# Tuning an antibody Fv against a Chloroflexota SLT domain protein

The target is a transglycosylase SLT domain-containing protein from Chloroflexota.

Target sequence: MIDQVFGAYAPAAKRIATCESSMNPKARNTISIGGSHAEGLFQILYPSTWKGTSQASQSPYNASANIKAAHDIFVRDGHSWREWACQP

Starting antibody: VH: QVQLVQSGAEVKKPGSSVKVSCKASGGSLNDYTIHWVRQAPGQGLEWMGIIGPVIEIAYYNQRFKGRVTITADESTSTAYMELSSLRSEDTAVYYCARIEISGDIYLYLDVWGQGTLVTVSS VL: DIVMTQTPLSLSVTPGQPASISCRSSQSLLKRDGRNKLHWYLQKPGQSPQLLIYEASNRFSGVPDRFSGSGSGTDFTLKISRVEAEDVGVYYCMQNRGAPHTFGQGTKLEIK

The predicted pose of the binder on its target:
């Protein structure tokens, strides 16, 4: 799943998923940031950041959707991980 | 109560492989991640890698340079760690441990297996 | 890799006296959400490690209140207000702010 979506960037994506959620697609951070919460495998802010991805209609707890949403953000930022605290 | 029960001690020759099992009882592997940590005799703890629930994606400490493989079998609630190309310095107690997600993102190892001694000698 | 440095590496304490163990990280363990990804474990002789303190200062369920954790960022402290015989073992700090996760070298606590 990560390999298919991220291609050559998959090793970095796996590292980020490890430190952001311990590879847990059901992870939720109960601490609110601007009314949103970090959710899922890549800890993407839902609904604020999530709604701007191709996966806006999907659950952030769907592993495939969360991976695709993380890739959208990474590409939109110019192949940058700057939106994640855990860097490659 | 969740317990992690590991396979028994093993004696291996240099160059061979070992596969240690870690069975979750009283719970489901789908609800947490499994980490592997080893401890050489008289030494500290060394993190080896992780496997996530459901999606079974693993990530490894690069110090092992592809010698470690972590897998899971959800149908038996059992995780496995295989270490290949064994050397004498791989003699250690190998632990599995889990992270439980309970209403919030907590990234700490709260349940540990009993450990598996692997001895690598000629 | 984030390097975790513990001091002292061993200490011998008279029962009833306090003990203090320091853990320093090579990078900040503080996340944007205000959580410090630093945890303390005790490995009693012949046993698996057991969790004492999570996220720098929170006692895990069943841990006596004589154990406390403090610190933020790169400097953390575990304190035992009154050491008891059951407290002997090796204490480890561990970070999961980065990958790979890493442990301190351990601090061996003995009763004297």
């Amino acid at each position: 799943m990560i390999d298919q979506v991220f291609g050559a960037y998959a090793p970095a994506a796996k590292r980020i998923a490890t430190c952001e959620s311990s590879m847990n697609p059901k992870a939720r951070n109960t601490i609110s940031i601007g009314g949103s919460h970090a959710e899922g495998l890549f800890q993407i802010l839902y609904p604020s950041t999530w709604k701007g991805t191709s996966q806006a209609s999907q659950s952030p707890y769907n592993a495939s959707a969360n991976i695709k949403a993380a890739h959208d953000i990474f590409v939109r930022d110019g192949h940058s991980w700057r939106e994640w605290a855990c860097q490659p | 109560q969740v317990q992690l029960v590991q396979s028994g001690a093993e004696v291996k020759k240099p160059g061979s492989s070992v596969k240690v099992s870690c069975k979750a009882s009283g719970g489901s592997l789908n609800d947490y991640t499994i980490h592997w940590v080893r401890q050489a005799p008289g030494q500290g703890l060394e993190w080896m890698g992780i496997i996530g629930p459901v999606i079974e994606i693993a990530y490894y400490n690069q110090r092992f340079k592809g010698r470690v493989t972590i897998t899971a079998d959800e149908s038996t609630s059992t995780a496995y760690m295989e270490l290949s190309s064994l050397r004498s310095e791989d003699t250690a107690v190998y632990y599995c441990a889990r992270i439980e997600i309970s209403g919030d993102i907590y990234l700490y190892l709260d349940v540990w297996g009993q450990g598996t001694l692997v001895t690598v000698s000629s | 890799d984030i390097v975790m440095t513990q001091t002292p590496l061993s200490l011998s304490v008279t029962p009833g006296q306090p003990a203090s163990i320091s853990c320093r990280s090579s990078q900040s363990l503080l996340k944007r959400d205000g959580r410090n990804k630093l945890h303390w474990y005790l490995q009693k002789p012949g046993q698996s490690p057991q969790l004492l303190i999570y996220e720098a200062s929170n006692r895990f369920s069943g841990v006596p209140d004589r154990f406390s954790g403090s610190g933020s960022g790169t400097d953390f402290t575990l304190k035992i207000s009154r050491v008891e015989a059951e407290d002997v073992g090796v204490y480890y700090c561990m970070q999961n702010r980065g990958a790979p996760h890493t442990f301190g070298q351990g601090t061996k606590l003995e009763i004297k």

Every structure and outcome here is a computer prediction, and none comes from a laboratory measurement. Antibody residues are labelled VH or VL and numbered sequentially along each chain.

The site centres on a target helix, including K14 through S21, and the loop after it. VH W47, I50 and Y59 gather around target T18, while VH I57 lies against target I2, K14 and M23. CDR-H3 follows the loop, where VH D104 hydrogen-bonds to target T30 and VH I105 pairs backbones with target R28. VL K31 forms a salt bridge with target E20, and VL D33 and R35 both hydrogen-bond to target N29.

Each candidate makes one or more swaps in the best design so far, called the parent, and is compared with it.

## Candidate 1: VL R32N and D33G

What happens when CDR-L1 gives up two neighbouring charges?

Result: Predicted affinity decreases, and the parent stays. VL R32 has no stable target contact in the parent, but VL D33 bonds to target N29 and rests against I31. Glycine has no side chain for either job and makes a loop more flexible. That is a plausible cost, though the candidate cannot be placed reliably enough to read its contacts.

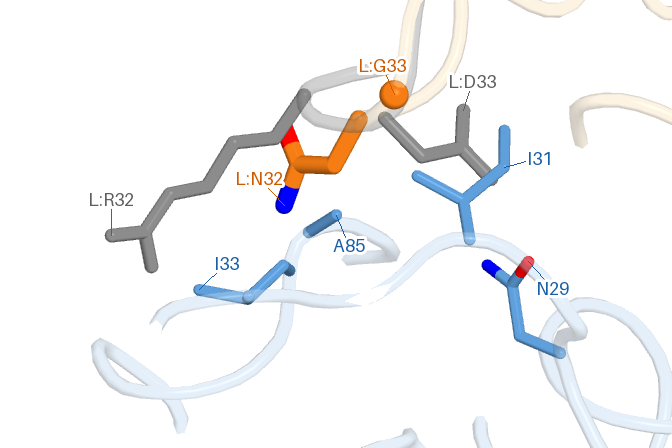
VL R32N and D33G, with old side chains in gray, new in orange, and target N29, I31, I33 and A85 in blue. Only one of the repeated predictions is pictured each time, with dashes for its possible hydrogen bonds; the text follows the consensus of the predictions, so the two can differ.

## Candidate 2: VH L107M

Does methionine suit this CDR-H3 position better than leucine?

Result: The swap is predicted to improve binding, and this candidate becomes the parent. Leucine touches only target S21, whereas methionine spreads across C19, E20, S21 and S22. Its unbranched, flexible chain probably follows the end of the helix more closely. The gain comes even though VH I55 loses touch with target L41.

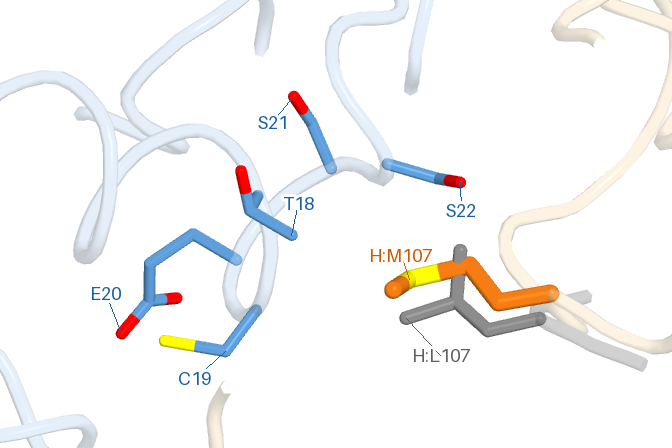
VH L107M beside target T18 through S22.

## Candidate 3: VH P53I

How does CDR-H2 fare with isoleucine in place of proline?

Result: Predicted affinity decreases, so proline stays. Its ring rests on target P25, while isoleucine finds no lasting partner. VH T33 and H35 also let go of target S22, although VH D31 gains a salt bridge to target K26. These shifts suggest an effect on the neighbouring loop as well.

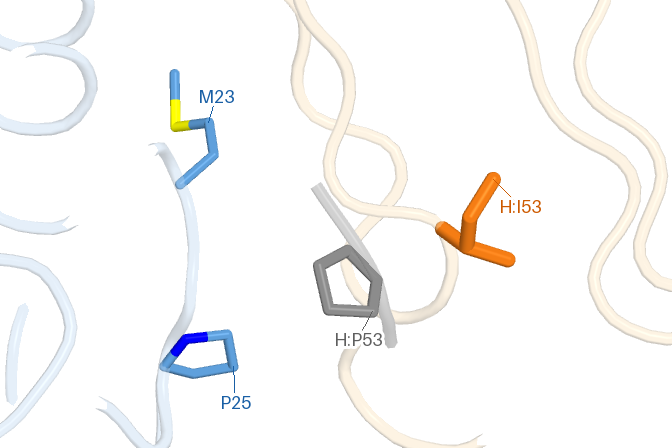
VH P53I near target M23 and P25.

## Candidate 4: VH S102T

Does one extra methyl group in CDR-H3 matter?

Result: Predicted affinity is essentially unchanged, and the parent is kept. Neither serine nor threonine holds a contact with the target, which fits a neutral outcome. Elsewhere, VH I55 regains target L41 and VH H35 loses its bond to target S22.

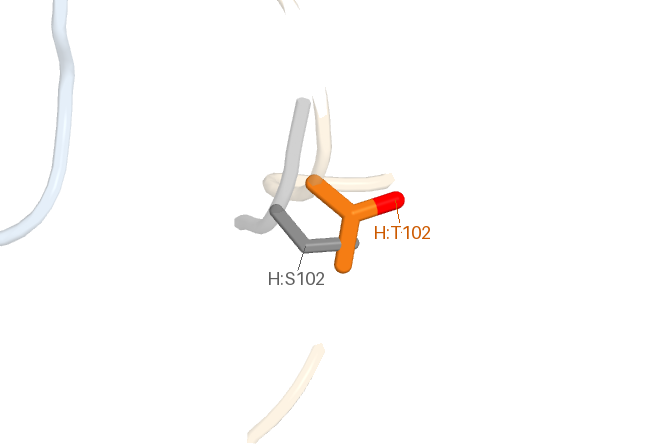
VH S102T, with no target residue near enough to draw.

## Candidate 5: VH I50F and I105D

What if one interface isoleucine turns aromatic and another acidic?

Result: The pair is predicted to impair binding severely and is dropped. In the parent, VH I50 fits against target T18, S22 and M23, and VH I105 against target R28, N29 and Q43. The new complex is too uncertain to interpret. Phenylalanine may crowd the first patch, and aspartate may be costly to bury in the second.

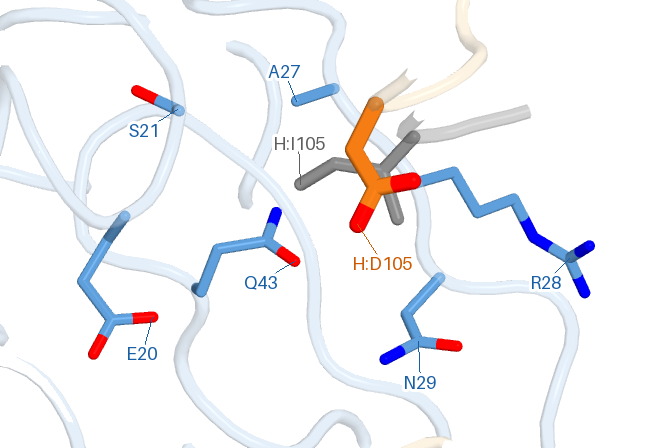
VH I105D among target residues including R28, N29 and Q43.

## Candidate 6: VH I57L and I101M, VL R35H

What comes of two conservative hydrophobic swaps alongside a change from arginine to histidine?

Result: Predicted affinity decreases sharply, leaving the parent in place. VH L57 keeps target I2 and M23 but trades K14 for L41, and VH M101 touches target N24 as isoleucine does. VL H35 loses both the arginine's bond to target N29 and its contact with I31. Histidine's shorter reach is a likely contributor, but the swaps cannot be separated.

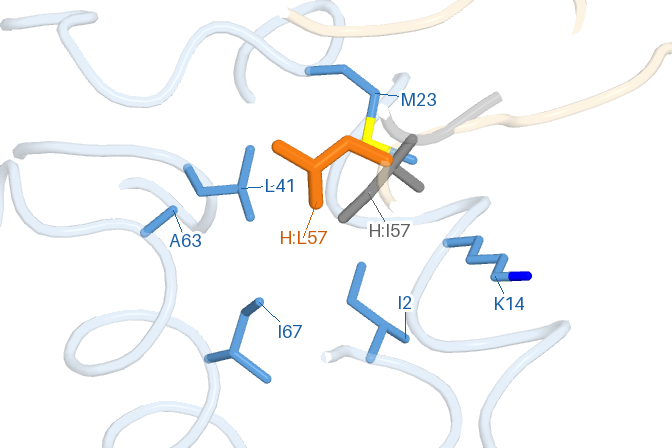
VH I57L with target residues including I2, K14, M23 and L41.

## Candidate 7: VH I101N and L109F

How does CDR-H3 respond to a new amide and a new aromatic ring?

Result: Predicted affinity increases, and both swaps are carried forward. VH N101 still lies against target N24 and now hydrogen-bonds to it through the antibody backbone. VH position 109 has no settled target contact as leucine or phenylalanine. Elsewhere, VH P53 picks up target N24 and VH I55 picks up L41. Either swap may help by adjusting how the loop sits.

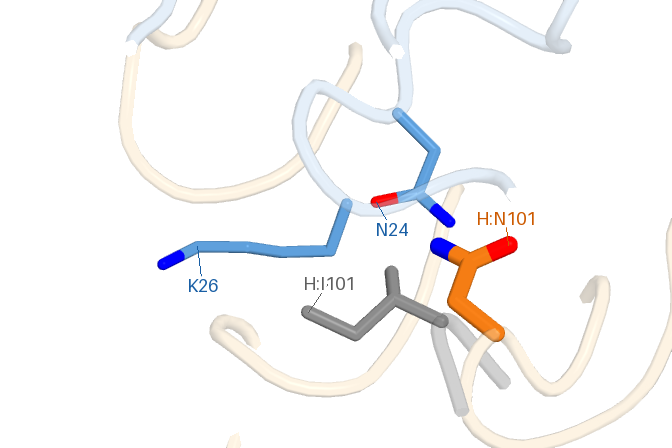
VH I101N beside target N24 and K26.

## Candidate 8: VH I105F, VL R97K and G98L

Is there room for more bulk in CDR-H3 and CDR-L3, with lysine replacing arginine?

Result: Together these are predicted to impair binding, and none is kept. VH F105 retains the backbone bond to target R28 but moves from N29 and Q43 to E20, S21 and A27. VH M107 loses target E20, so the two may compete for space. VL L98 gains packing against target C86, while VL K97 lacks the arginine's bond to the backbone of target A85.

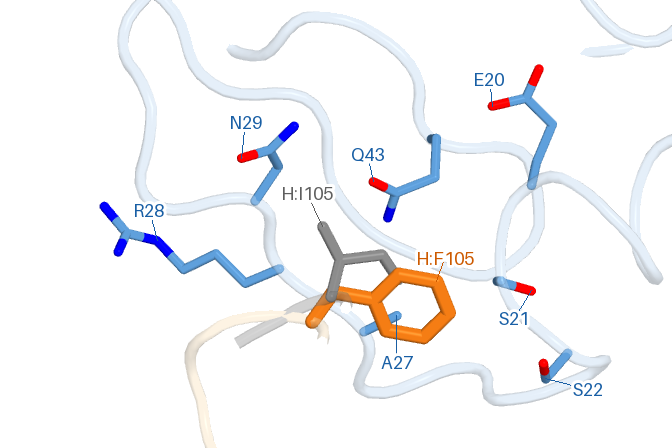
VH I105F with target E20 through S22, A27 through N29, and Q43.

## Candidate 9: VH N101I and M107Y, VL H101N

What follows from restoring isoleucine, introducing tyrosine and replacing a CDR-L3 histidine?

Result: There is a large decrease in predicted affinity, and the parent stands. VH I101 loses the backbone bond to target N24. VH Y107 covers target S21 and S22 but not C19 or E20, and VL N101 gives up the histidine's contact with target C19. Thinner coverage of the helix end may explain part of the drop.

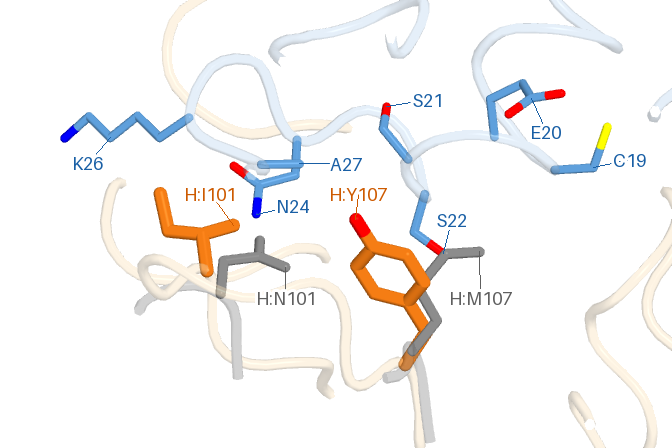
VH M107Y and N101I with target residues including C19 through S22 and N24.

## Candidate 10: VL A99P

Does proline fit where CDR-L3 meets the helix?

Result: This swap is predicted to impair binding, so alanine remains. Proline preserves the backbone bond to target R15 and extends its packing from T18 to R15 and C19. However, VH W47 loses target T18, and VH M107 loses target C19 and E20. The ring seems to win contacts at its neighbours' expense.

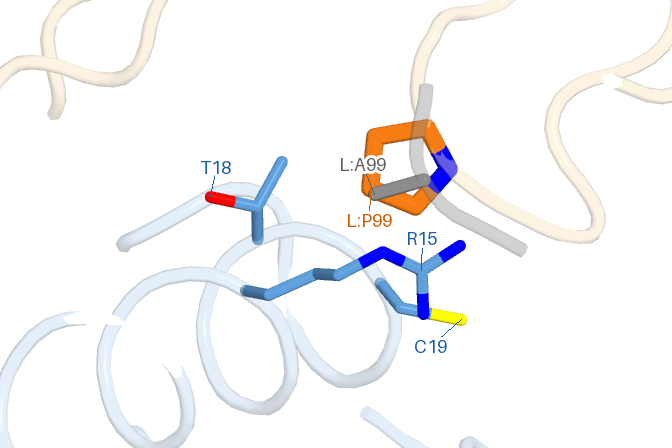
VL A99P against target R15, T18 and C19.

## Candidate 11: VH Y59Q and I105Q

Can glutamine stand in for both a tyrosine and an isoleucine?

Result: Predicted affinity decreases steeply, and the candidate is set aside. VH Q59 still reaches target K14, R15 and T18, though without tyrosine's broad ring. VH Q105 disengages, losing the packing on target N29 and Q43 and the backbone bond to R28. A side chain can evidently influence a backbone bond, although either swap could drive the outcome.

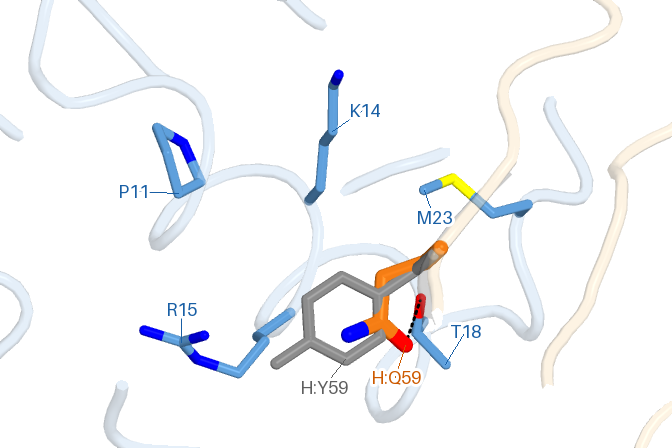
VH Y59Q with target P11, K14, R15, T18 and M23.

## Candidate 12: VL H101L

Would leucine suit the position next to target C19?

Result: Predicted affinity decreases, and histidine is retained. Histidine touches target C19, while leucine makes no consistent contact, and the rest of the interface is unchanged. Asparagine loses the same contact in candidate 9, which suggests that the ring's shape or reach matters.

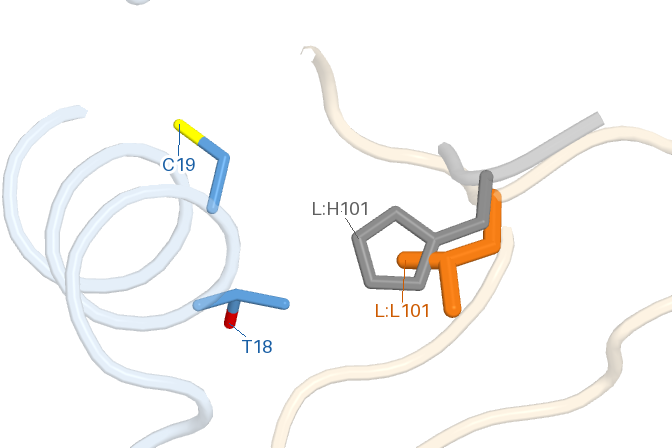
VL H101L near target T18 and C19.

## Candidate 13: VH P53F, VL N96Q

What do a phenylalanine in CDR-H2 and a longer amide in CDR-L3 bring?

Result: Predicted affinity stays about level, so the parent continues. VH F53 loses proline's contact with target N24, while VH I55 trades target A63 for M23. VL position 96 only grazes target C19 with either amide. These changes may be minor, or they may cancel.

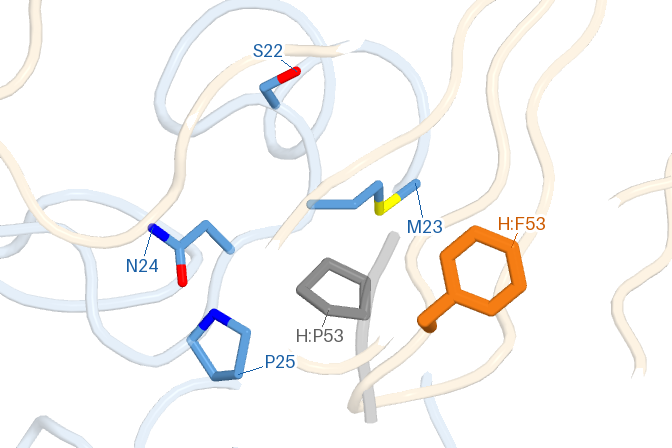
VH P53F beside target S22 through P25.

## Candidate 14: VH D104E, VL R32T

What happens when an acid is lengthened and a peripheral arginine becomes threonine?

Result: The combination is predicted to impair binding and is not adopted. VH D104 bonds to both the side chain and the backbone of target T30, but glutamate keeps only the side-chain bond and the packing. Its extra carbon may misplace the carboxylate. VL T32 also loses the arginine's faint contact with target I33.

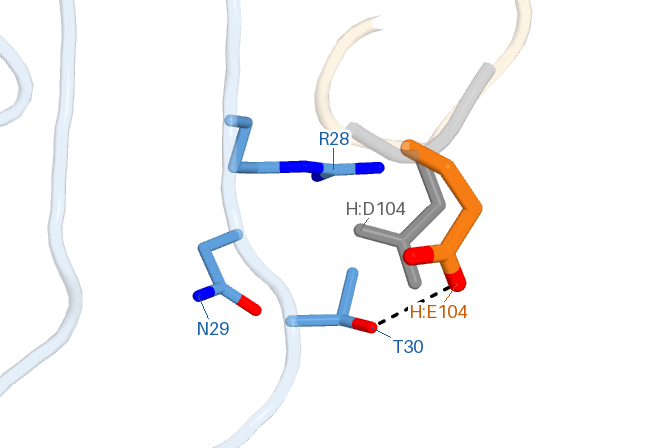
VH D104E with target R28, N29 and T30.

## Candidate 15: VH Y59N, VL D33Y and R35Q

How does the interface take losing a ring in CDR-H2 and gaining one in a less charged CDR-L1?

Result: Predicted affinity decreases greatly, and the parent is unchanged. VH N59 hydrogen-bonds to target T18 but leaves R15. VL Y33 lies against target N29, I31 and I33, yet neither it nor VL Q35 keeps a bond to N29. VH D104 also loses its bonds to target T30. The added packing seems a poor substitute for this polar network.

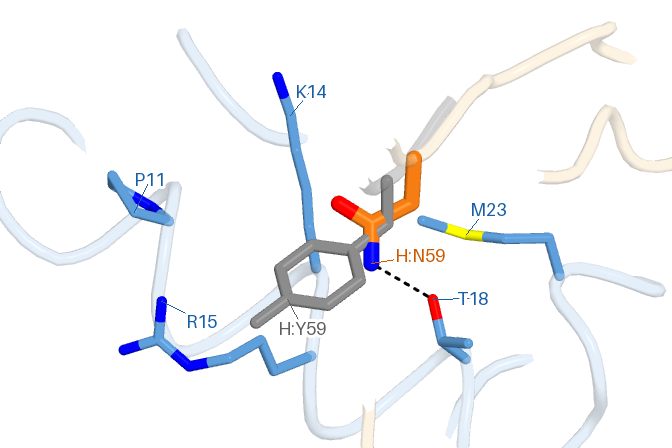
VH Y59N among target P11, K14, R15, T18 and M23.

## Candidate 16: VH P53L and E56D, VL R97K

What do leucine and a shorter acid in CDR-H2 do alongside lysine in CDR-L3?

Result: These swaps are predicted to improve binding, and all three pass into the parent. VH L53 loses proline's contact with target N24, and neither acid at VH position 56 engages the target. VL K97 gives up the bond to target A85 and only brushes C19, A85 and C86. These contacts do not explain the gain. It may be indirect, since VH H35 regains its bond to target S22 and VL R32 settles against target I33.

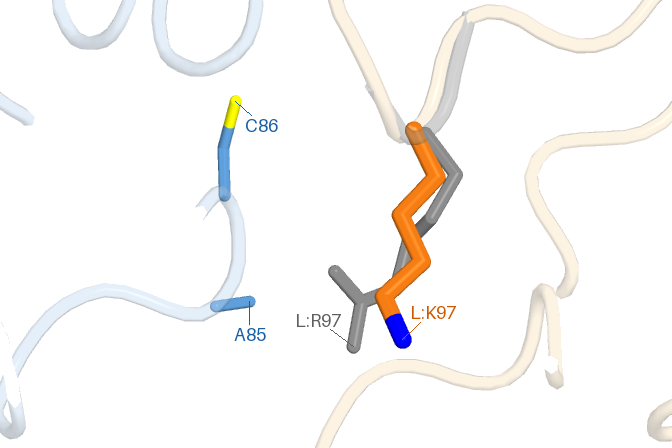
VL R97K near target A85 and C86.

## Candidate 17: VH D104T

Can a hydroxyl do the work of this carboxylate?

Result: Threonine is predicted to impair binding heavily, so aspartate stays. VH T104 still touches target T30 but makes neither hydrogen bond. VH I105 also loses its backbone bond to target R28, and VH M107 loses target C19. Because this is a lone swap, it suggests that aspartate anchors the surrounding stretch of CDR-H3.

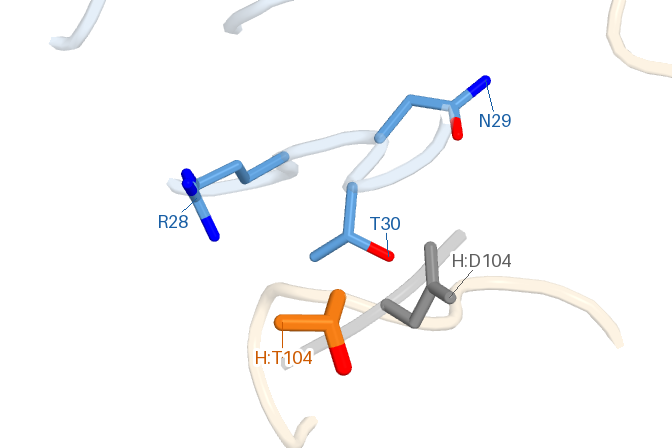
VH D104T beside target R28, N29 and T30.

## Candidate 18: VH I99L, VL K31L and R35L

What if leucine replaces an isoleucine and two basic residues?

Result: Predicted affinity decreases by a wide margin, and the swaps are discarded. VL L31 cannot form the salt bridge to target E20, and VL L35 keeps target I31 but cannot bond to N29. VH L99 loses target S22, while VH D104 loses its bonds to target T30. The missing polar partners probably matter, though no single swap is isolated.

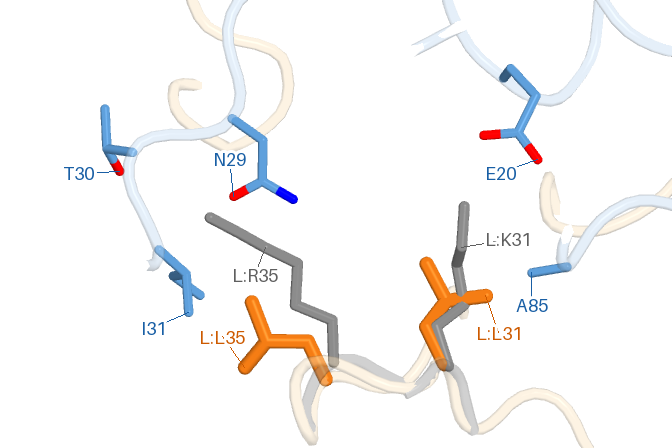
VL K31L and R35L with target E20, N29, T30, I31 and A85.

## The final design

Candidate 16 is the best overall, with a large increase in predicted affinity over the start and a confidently modelled interface. It carries VH P53L, E56D, I101N, L107M and L109F, plus VL R97K.

Final antibody: VH: QVQLVQSGAEVKKPGSSVKVSCKASGGSLNDYTIHWVRQAPGQGLEWMGIIGLVIDIAYYNQRFKGRVTITADESTSTAYMELSSLRSEDTAVYYCARIENSGDIYMYFDVWGQGTLVTVSS VL: DIVMTQTPLSLSVTPGQPASISCRSSQSLLKRDGRNKLHWYLQKPGQSPQLLIYEASNRFSGVPDRFSGSGSGTDFTLKISRVEAEDVGVYYCMQNKGAPHTFGQGTKLEIK

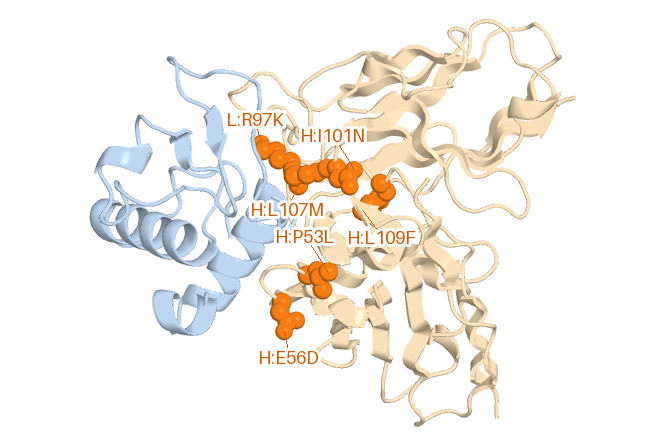
The whole final complex, with the target in pale blue, the antibody in pale orange, and side chains that differ from the start as orange spheres.

## What this target wants

Along the helix, the predictions favor close-fitting hydrophobic and aromatic side chains: VH W47, I50, I57 and Y59 around target K14, T18 and nearby M23. At the helix end, they favor flexible VH M107, the only gain traced to a single swap, and histidine at VL position 101.

Along the loop, they favor precisely placed polar groups. Target T30 prefers the short acid of VH D104, with VH I105 beside it pairing backbones with target R28. VL D33 and R35 at target N29, and VL K31 at target E20, also look worth keeping, though that evidence comes from combined swaps.

The predictions disfavor trading these polar partners for packing, putting proline at VL position 99, and combinations that place rings at VH positions 50, 105 or 107 or polar residues at VH position 105. Positions with little direct contact, such as VH 56, 102 and 109, appear to leave more room for change.